Recognition of ribosomal protein eS24 by an antibody Fv

The surface covered by this antibody Fv lay on small ribosomal subunit protein eS24 from Thermococcus sibiricus. It comprised strands bearing tyrosines and charged side chains, a loop with adjacent leucines, and a neighbouring helical region.

Target sequence: MEIRVIDTKENKLLGRKEIYFEVIHEGEPTPSRADVKGKLVAMLDLNPEATVVQYIRSYFGSHVSEGYAKAYESKERMLYIEPEYVLRREGIIQEQEE

Starting Fv: VH: QVQLQESGPGLVKPSETLSLTCTVSGFSASTGIVHWVRQAPGKGLEWLGVIVNNGNTGYNTPFTSRLTISVDTSKNQFSLKLSSVTAADTAVYYCAREEDDALDHWGQGTLVTVSS VL: EIVLTQSPDFQSVTPKEKVTITCRASQSIFAQLHWYQQKPDQSPKLLIKHAWELESGIPSRFSGSGSGTDFTLTINSLEAEDAATYYCQQSFDEPLTFGQGTKLEIK

All structures and binding effects were predicted by computation, and none was measured. Residues were numbered sequentially along each chain. Each step was compared with the parent sequence, the best design up to that point, and its changes were carried forward only where stated.

In the first step, the binder bearing heavy-chain N54E and light-chain F92Y was predicted to bind slightly better than the starting Fv. Light-chain Tyr92, in CDR-L3, kept the ring packing against target Lys9 and Tyr20 and added a hydrogen bond to target Asp7. Heavy-chain residue 54, in CDR-H2, remained peripheral. Both changes were carried forward.

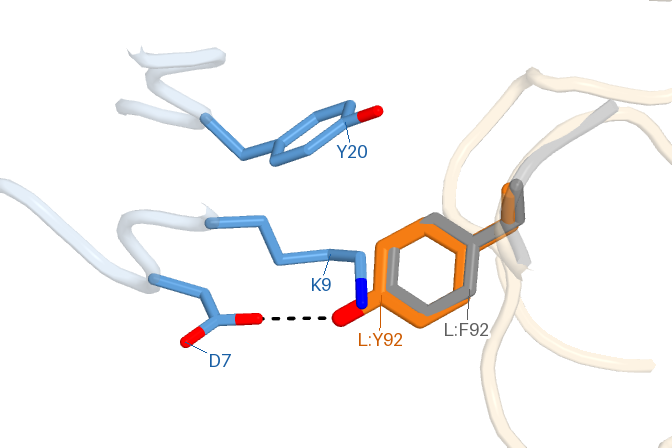
Light-chain F92Y near target Asp7, Lys9 and Tyr20, with the old side chain gray, the new one orange and target residues blue. Dashes in these pictures mark polar contacts in a single prediction; a bond that most other predictions lack is treated as absent in the text.

With light-chain Q32M, predicted binding was preserved. In CDR-L1, methionine gave up glutamine's hydrogen bonds to target Tyr20 and Tyr68 but lay against both rings and reached target Tyr55. The wider nonpolar contact may have offset the loss.

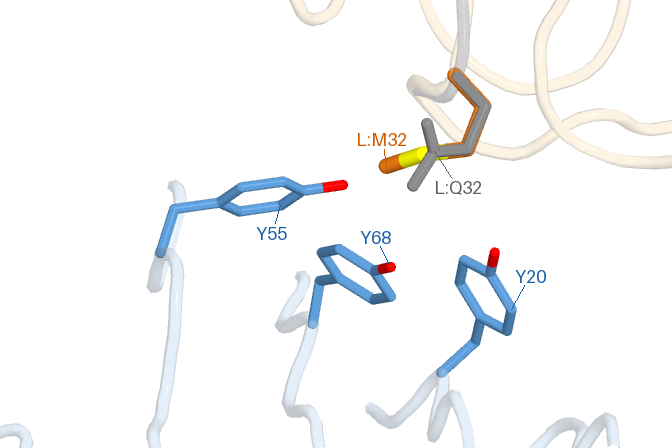
Light-chain Q32M near target Tyr20, Tyr55 and Tyr68.

Compared with the parent sequence, the binder carrying heavy-chain D101E and light-chain Q32M showed no change in predicted affinity. In CDR-H3, the longer glutamate kept the salt bridge to target Arg16 and the hydrogen bond to target Tyr68, while adding packing against that ring and a salt bridge to target Lys70. Methionine behaved as before, and the added contacts brought no net benefit.

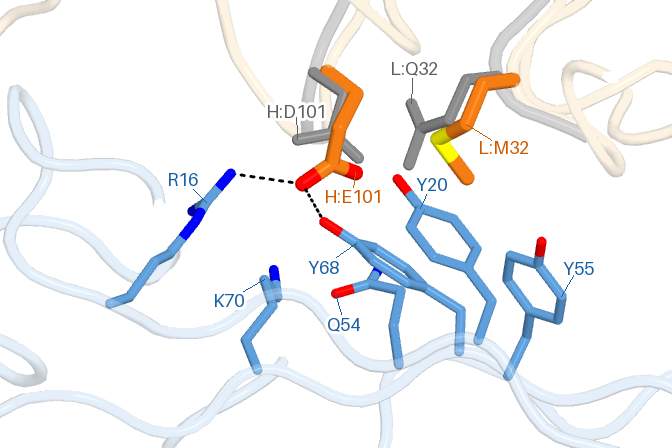
Light-chain Q32M and heavy-chain D101E near target Arg16, Tyr20, Tyr55, Tyr68 and Lys70.

The binder bearing light-chain Q32L and W52F was predicted to bind worse than the parent sequence. Leucine still touched target Tyr20 and Tyr68 but could not hydrogen-bond to them, and phenylalanine in CDR-L2 offered target Tyr55 and Arg57 a smaller ring. Either change could have been responsible.

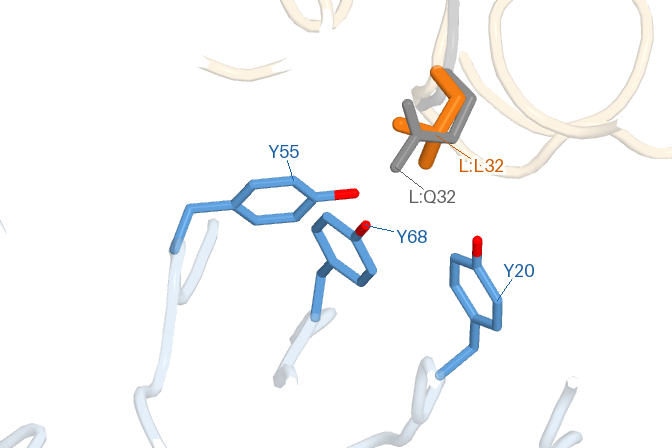
Light-chain Q32L near target Tyr20, Tyr55 and Tyr68.

The reversion light-chain Y92F preserved computed binding. The hydrogen bond to target Asp7 disappeared while the ring stayed against target Lys9 and Tyr20, suggesting that the hydroxyl contributed little by itself.

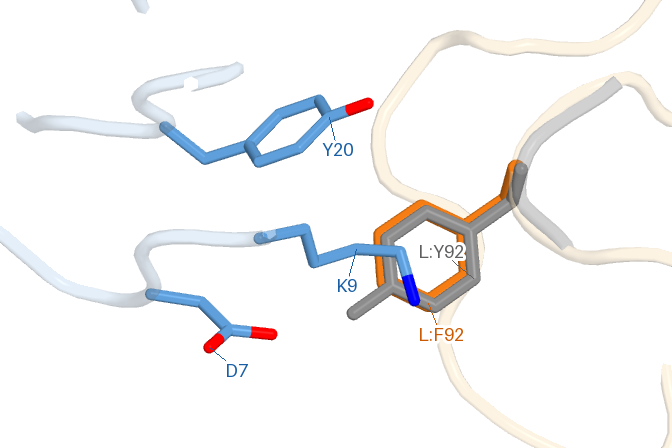
Light-chain Y92F near target Asp7, Lys9 and Tyr20.

Relative to the parent sequence, the binder carrying heavy-chain T31N and light-chain E53Q showed a slight gain in predicted affinity. Asparagine in CDR-H1 rested against target Tyr80 as threonine had, and light-chain residue 53 still only grazed target Tyr55, so the contacts did not explain the gain. Both changes were kept.

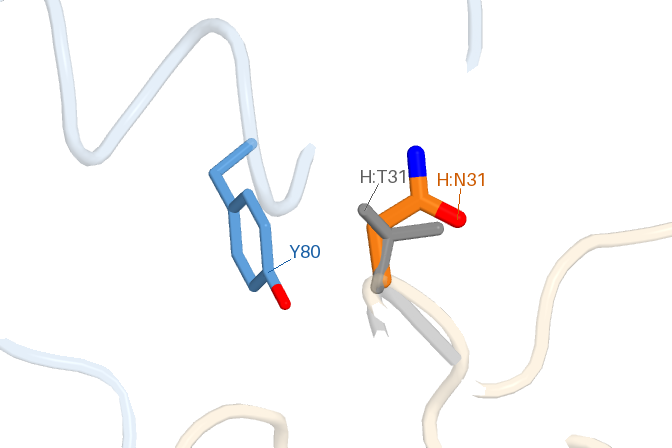
Heavy-chain T31N near target Tyr80.

The binder bearing light-chain H50I and Y92Q was predicted to bind far worse than the parent sequence. Isoleucine in CDR-L2 maintained contact with target Gln54 and Tyr55. Glutamine gained a hydrogen bond to target Tyr20 but lost the one to target Asp7, along with the packing against target Lys9. Removing the tyrosine ring was a plausible cause, although neither change was tested alone.

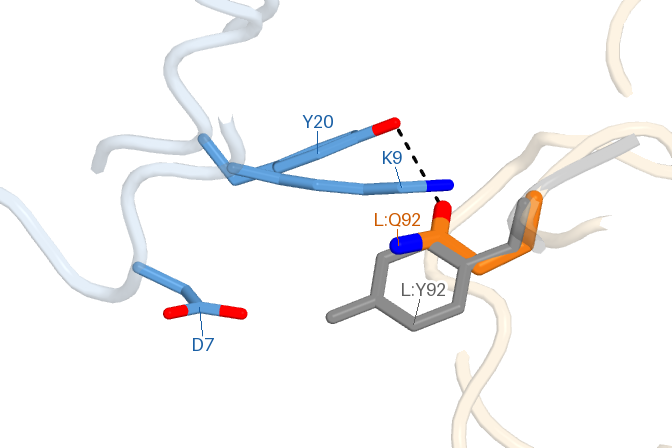
Light-chain Y92Q near target Asp7, Lys9 and Tyr20.

Heavy-chain N31I left modelled binding about the same. Isoleucine lay against target Tyr80, as asparagine and threonine had, so this contact seemed indifferent to polarity.

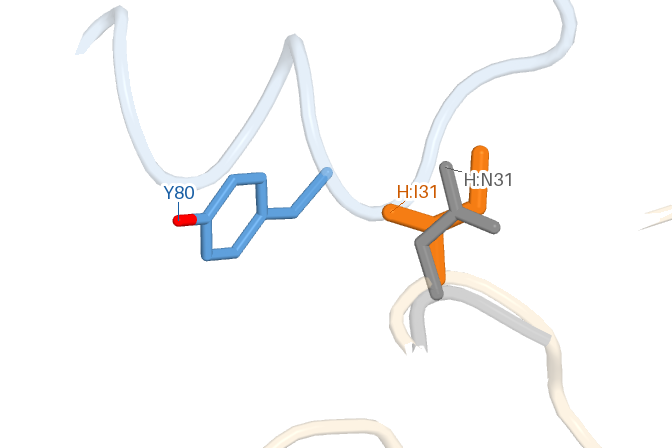
Heavy-chain N31I near target Tyr80.

Against the parent sequence, heavy-chain V52L brought no change in predicted affinity. Valine and leucine in CDR-H2 both met target Leu13 and Leu14, a hydrophobic patch that apparently accepted either size.

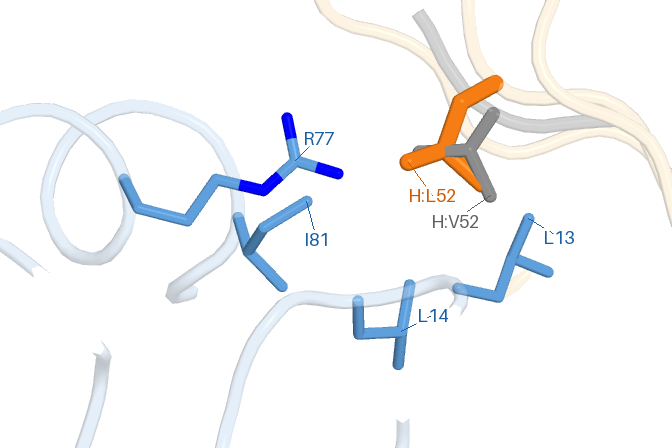
Heavy-chain V52L near target Leu13, Leu14, Arg77 and Ile81.

The binder bearing heavy-chain N53G was predicted to hold the target slightly better than the parent sequence did. Glycine gave up most of asparagine's contact with target Tyr80, but neighbouring heavy-chain Glu54 gained a backbone hydrogen bond to that residue, and packing around target Leu13 and Leu14 shifted. Glycine's flexibility may have let CDR-H2 settle more favorably. The change was kept.

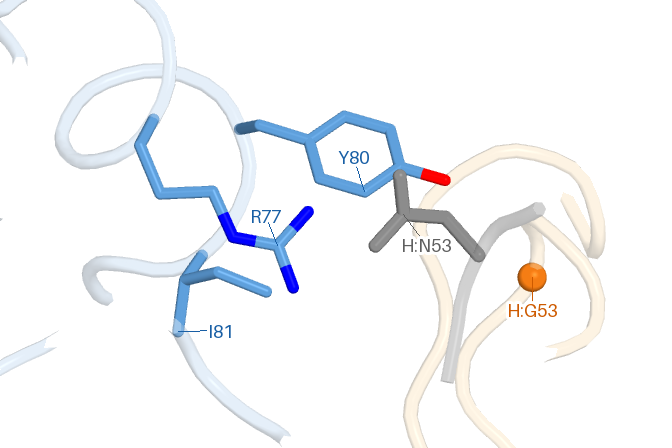
Heavy-chain N53G near target Arg77, Tyr80 and Ile81.

When heavy-chain D101E and light-chain Q32M were combined on this new parent sequence, predicted binding was preserved. Glutamate again reached target Lys70, while methionine traded a hydrogen bond to target Tyr68 for contact with target Tyr55. Gains and losses appeared to balance.

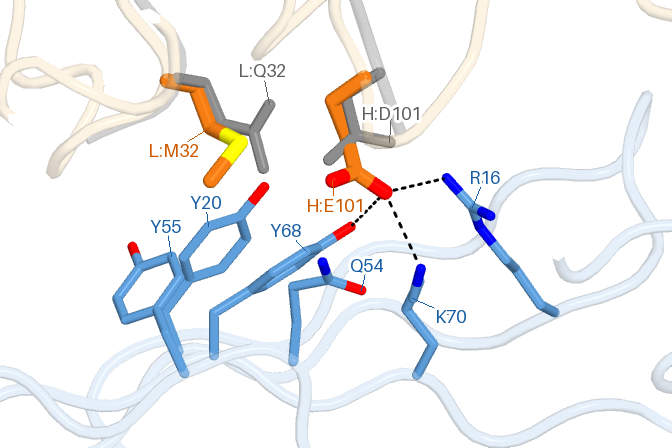
Heavy-chain D101E and light-chain Q32M near target Arg16, Tyr20, Tyr55, Tyr68 and Lys70.

The binder carrying heavy-chain D101E alone showed no change in computed affinity. Glutamate kept the bonds to target Arg16 and Tyr68 and leaned on the tyrosine ring, but it also approached target Glu18. Repulsion between the acids may have cancelled any benefit, as may the loss of heavy-chain Glu54's contacts with target Arg77 and Tyr80.

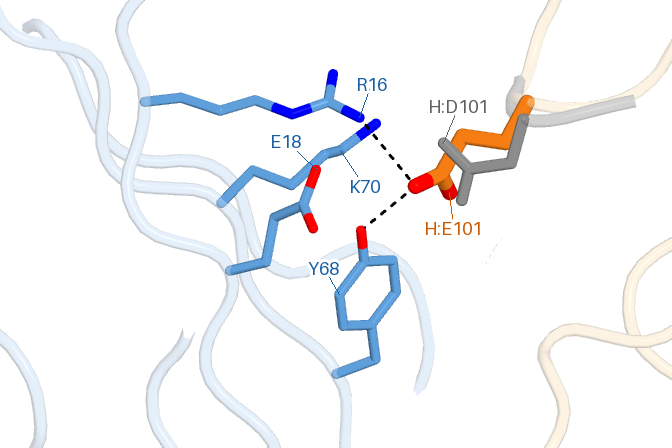
Heavy-chain D101E near target Arg16, Glu18, Tyr68 and Lys70.

The binder bearing heavy-chain N56G and D101E was predicted to bind as well as the parent sequence. Heavy-chain residue 56 only brushed target Leu13 in either form, so there was probably little to lose. Glutamate again paired with target Arg16 while lying close to target Glu18.

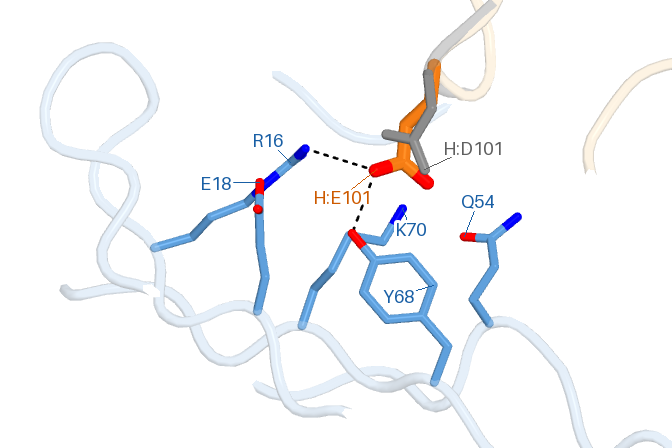
Heavy-chain D101E near target Arg16, Glu18, Gln54, Tyr68 and Lys70.

With heavy-chain V52L and E99Q, modelled binding was preserved. Where valine now met only target Leu13, leucine also reached target Leu14 and Tyr80, but other heavy-chain residues lost their packing on the same surface. Glutamine in CDR-H3 rested on target Pro83 as glutamate had, suggesting that this contact needed no charge.

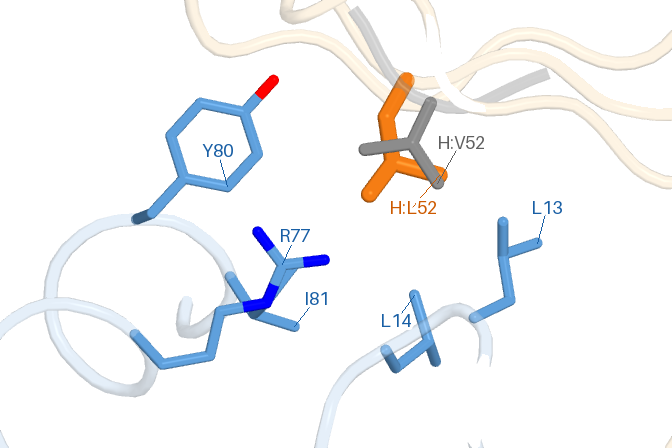
Heavy-chain V52L near target Leu13, Leu14 and Tyr80.

Compared with the parent sequence, the binder carrying heavy-chain V34W, V52L, E99Q and D101E showed a gain in predicted affinity. Leucine spanned target Leu13 and Leu14, glutamine stayed on target Pro83, and glutamate added packing against target Tyr68. Those three changes had been neutral in earlier steps, yet heavy-chain residue 34, in CDR-H1, made no lasting target contact before or after. Tryptophan may have supported the loops from within, or the changes may have acted together. All four were carried forward.

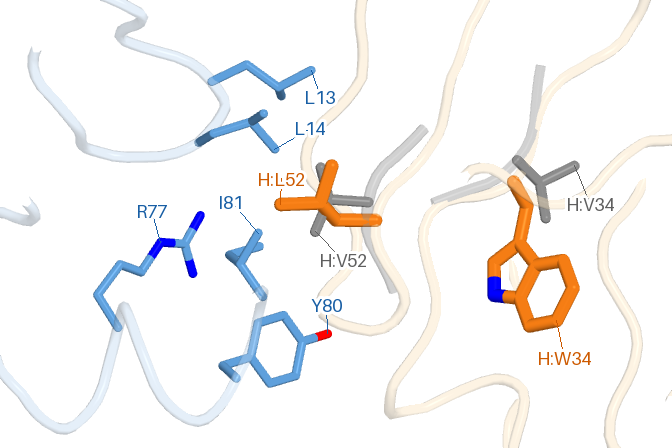
Heavy-chain V52L and V34W, shown with target Leu13, Leu14, Arg77, Tyr80 and Ile81.

With heavy-chain V50W and T57Y, predicted binding was diminished. In CDR-H2, tryptophan pressed against target Leu13 and Leu14 where valine had scarcely reached, while tyrosine remained as marginal as threonine. Heavy-chain Leu52 shifted from target Leu13 to target Ile81, hinting that the added bulk disturbed an existing fit.

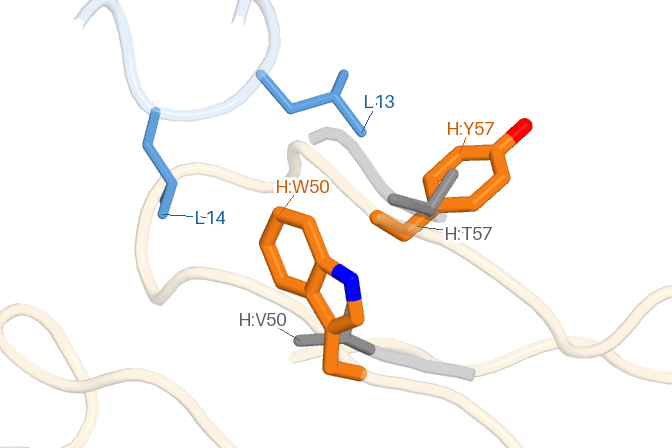
Heavy-chain V50W and T57Y near target Leu13 and Leu14.

The binder bearing heavy-chain E54W and light-chain A31W, K49L and Y92Q was predicted to bind far worse than the parent sequence. Light-chain Trp31 spread over target Tyr20, Tyr55 and Glu66 to Tyr68, where alanine had made little contact, and light-chain Leu49 lost lysine's faint touch on target Tyr85. Heavy-chain Trp54 lay against the target helix but forfeited the salt bridge to Arg77 and the backbone hydrogen bond to Tyr80. Light-chain Gln92 lost the packing on target Lys9 and Tyr20, and light-chain Phe30 withdrew from target Ile6 and Asp7. Both large predicted losses thus included Y92Q, which implicated it without isolating it.

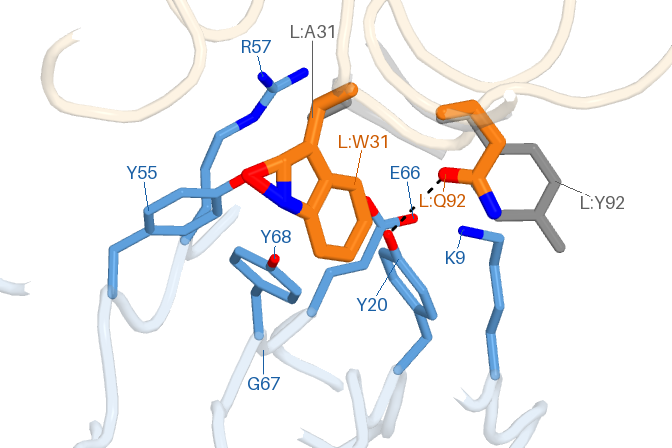
Light-chain A31W and Y92Q near target Lys9, Tyr20, Tyr55, Glu66 and Tyr68.

The best design overall carried heavy-chain T31N, V34W, V52L, N53G, N54E, E99Q and D101E with light-chain E53Q and F92Y. It was predicted to bind far better than the starting Fv, and its interface was modelled with confidence.

Final Fv: VH: QVQLQESGPGLVKPSETLSLTCTVSGFSASNGIWHWVRQAPGKGLEWLGVILGEGNTGYNTPFTSRLTISVDTSKNQFSLKLSSVTAADTAVYYCAREQDEALDHWGQGTLVTVSS VL: EIVLTQSPDFQSVTPKEKVTITCRASQSIFAQLHWYQQKPDQSPKLLIKHAWQLESGIPSRFSGSGSGTDFTLTINSLEAEDAATYYCQQSYDEPLTFGQGTKLEIK

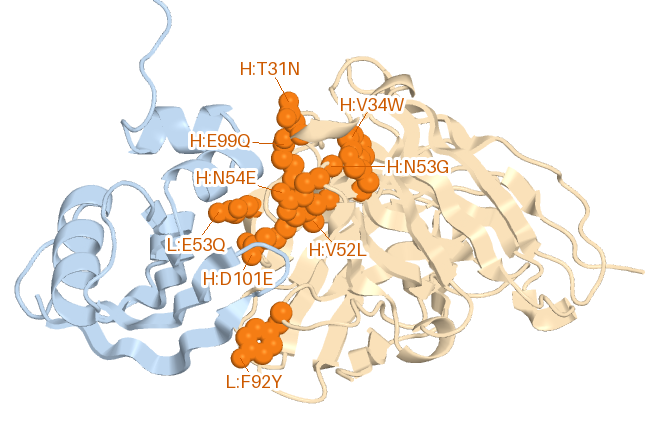
The final complex, with the target pale blue, the binder pale orange and side chains that differ from the start as orange spheres.

On the target's strands, the predictions favored an aromatic ring, tyrosine or phenylalanine, at light-chain 92 against target Lys9 and Tyr20. Light-chain Phe30, His50 and Trp52 covered more of this face, light-chain Asp93 paired with target Lys9, and light-chain 32 accepted glutamine or methionine. Either acid served at heavy-chain 101 opposite target Arg16 and Tyr68, while heavy-chain Asp100, never varied, hydrogen-bonded to target Tyr85.

At the target's loop and helix, the favored arrangement was an aliphatic side chain at heavy-chain 52 against target Leu13 and Leu14, followed by glycine and then glutamate facing target Arg77 and Tyr80. Heavy-chain Trp34 was favored as part of a combination. The predictions argued against combinations that replaced the ring at light-chain 92 with glutamine, paired light-chain Leu32 with Phe52, or put large aromatics at heavy-chain 50 and 57. Added contact alone was a poor guide to predicted affinity.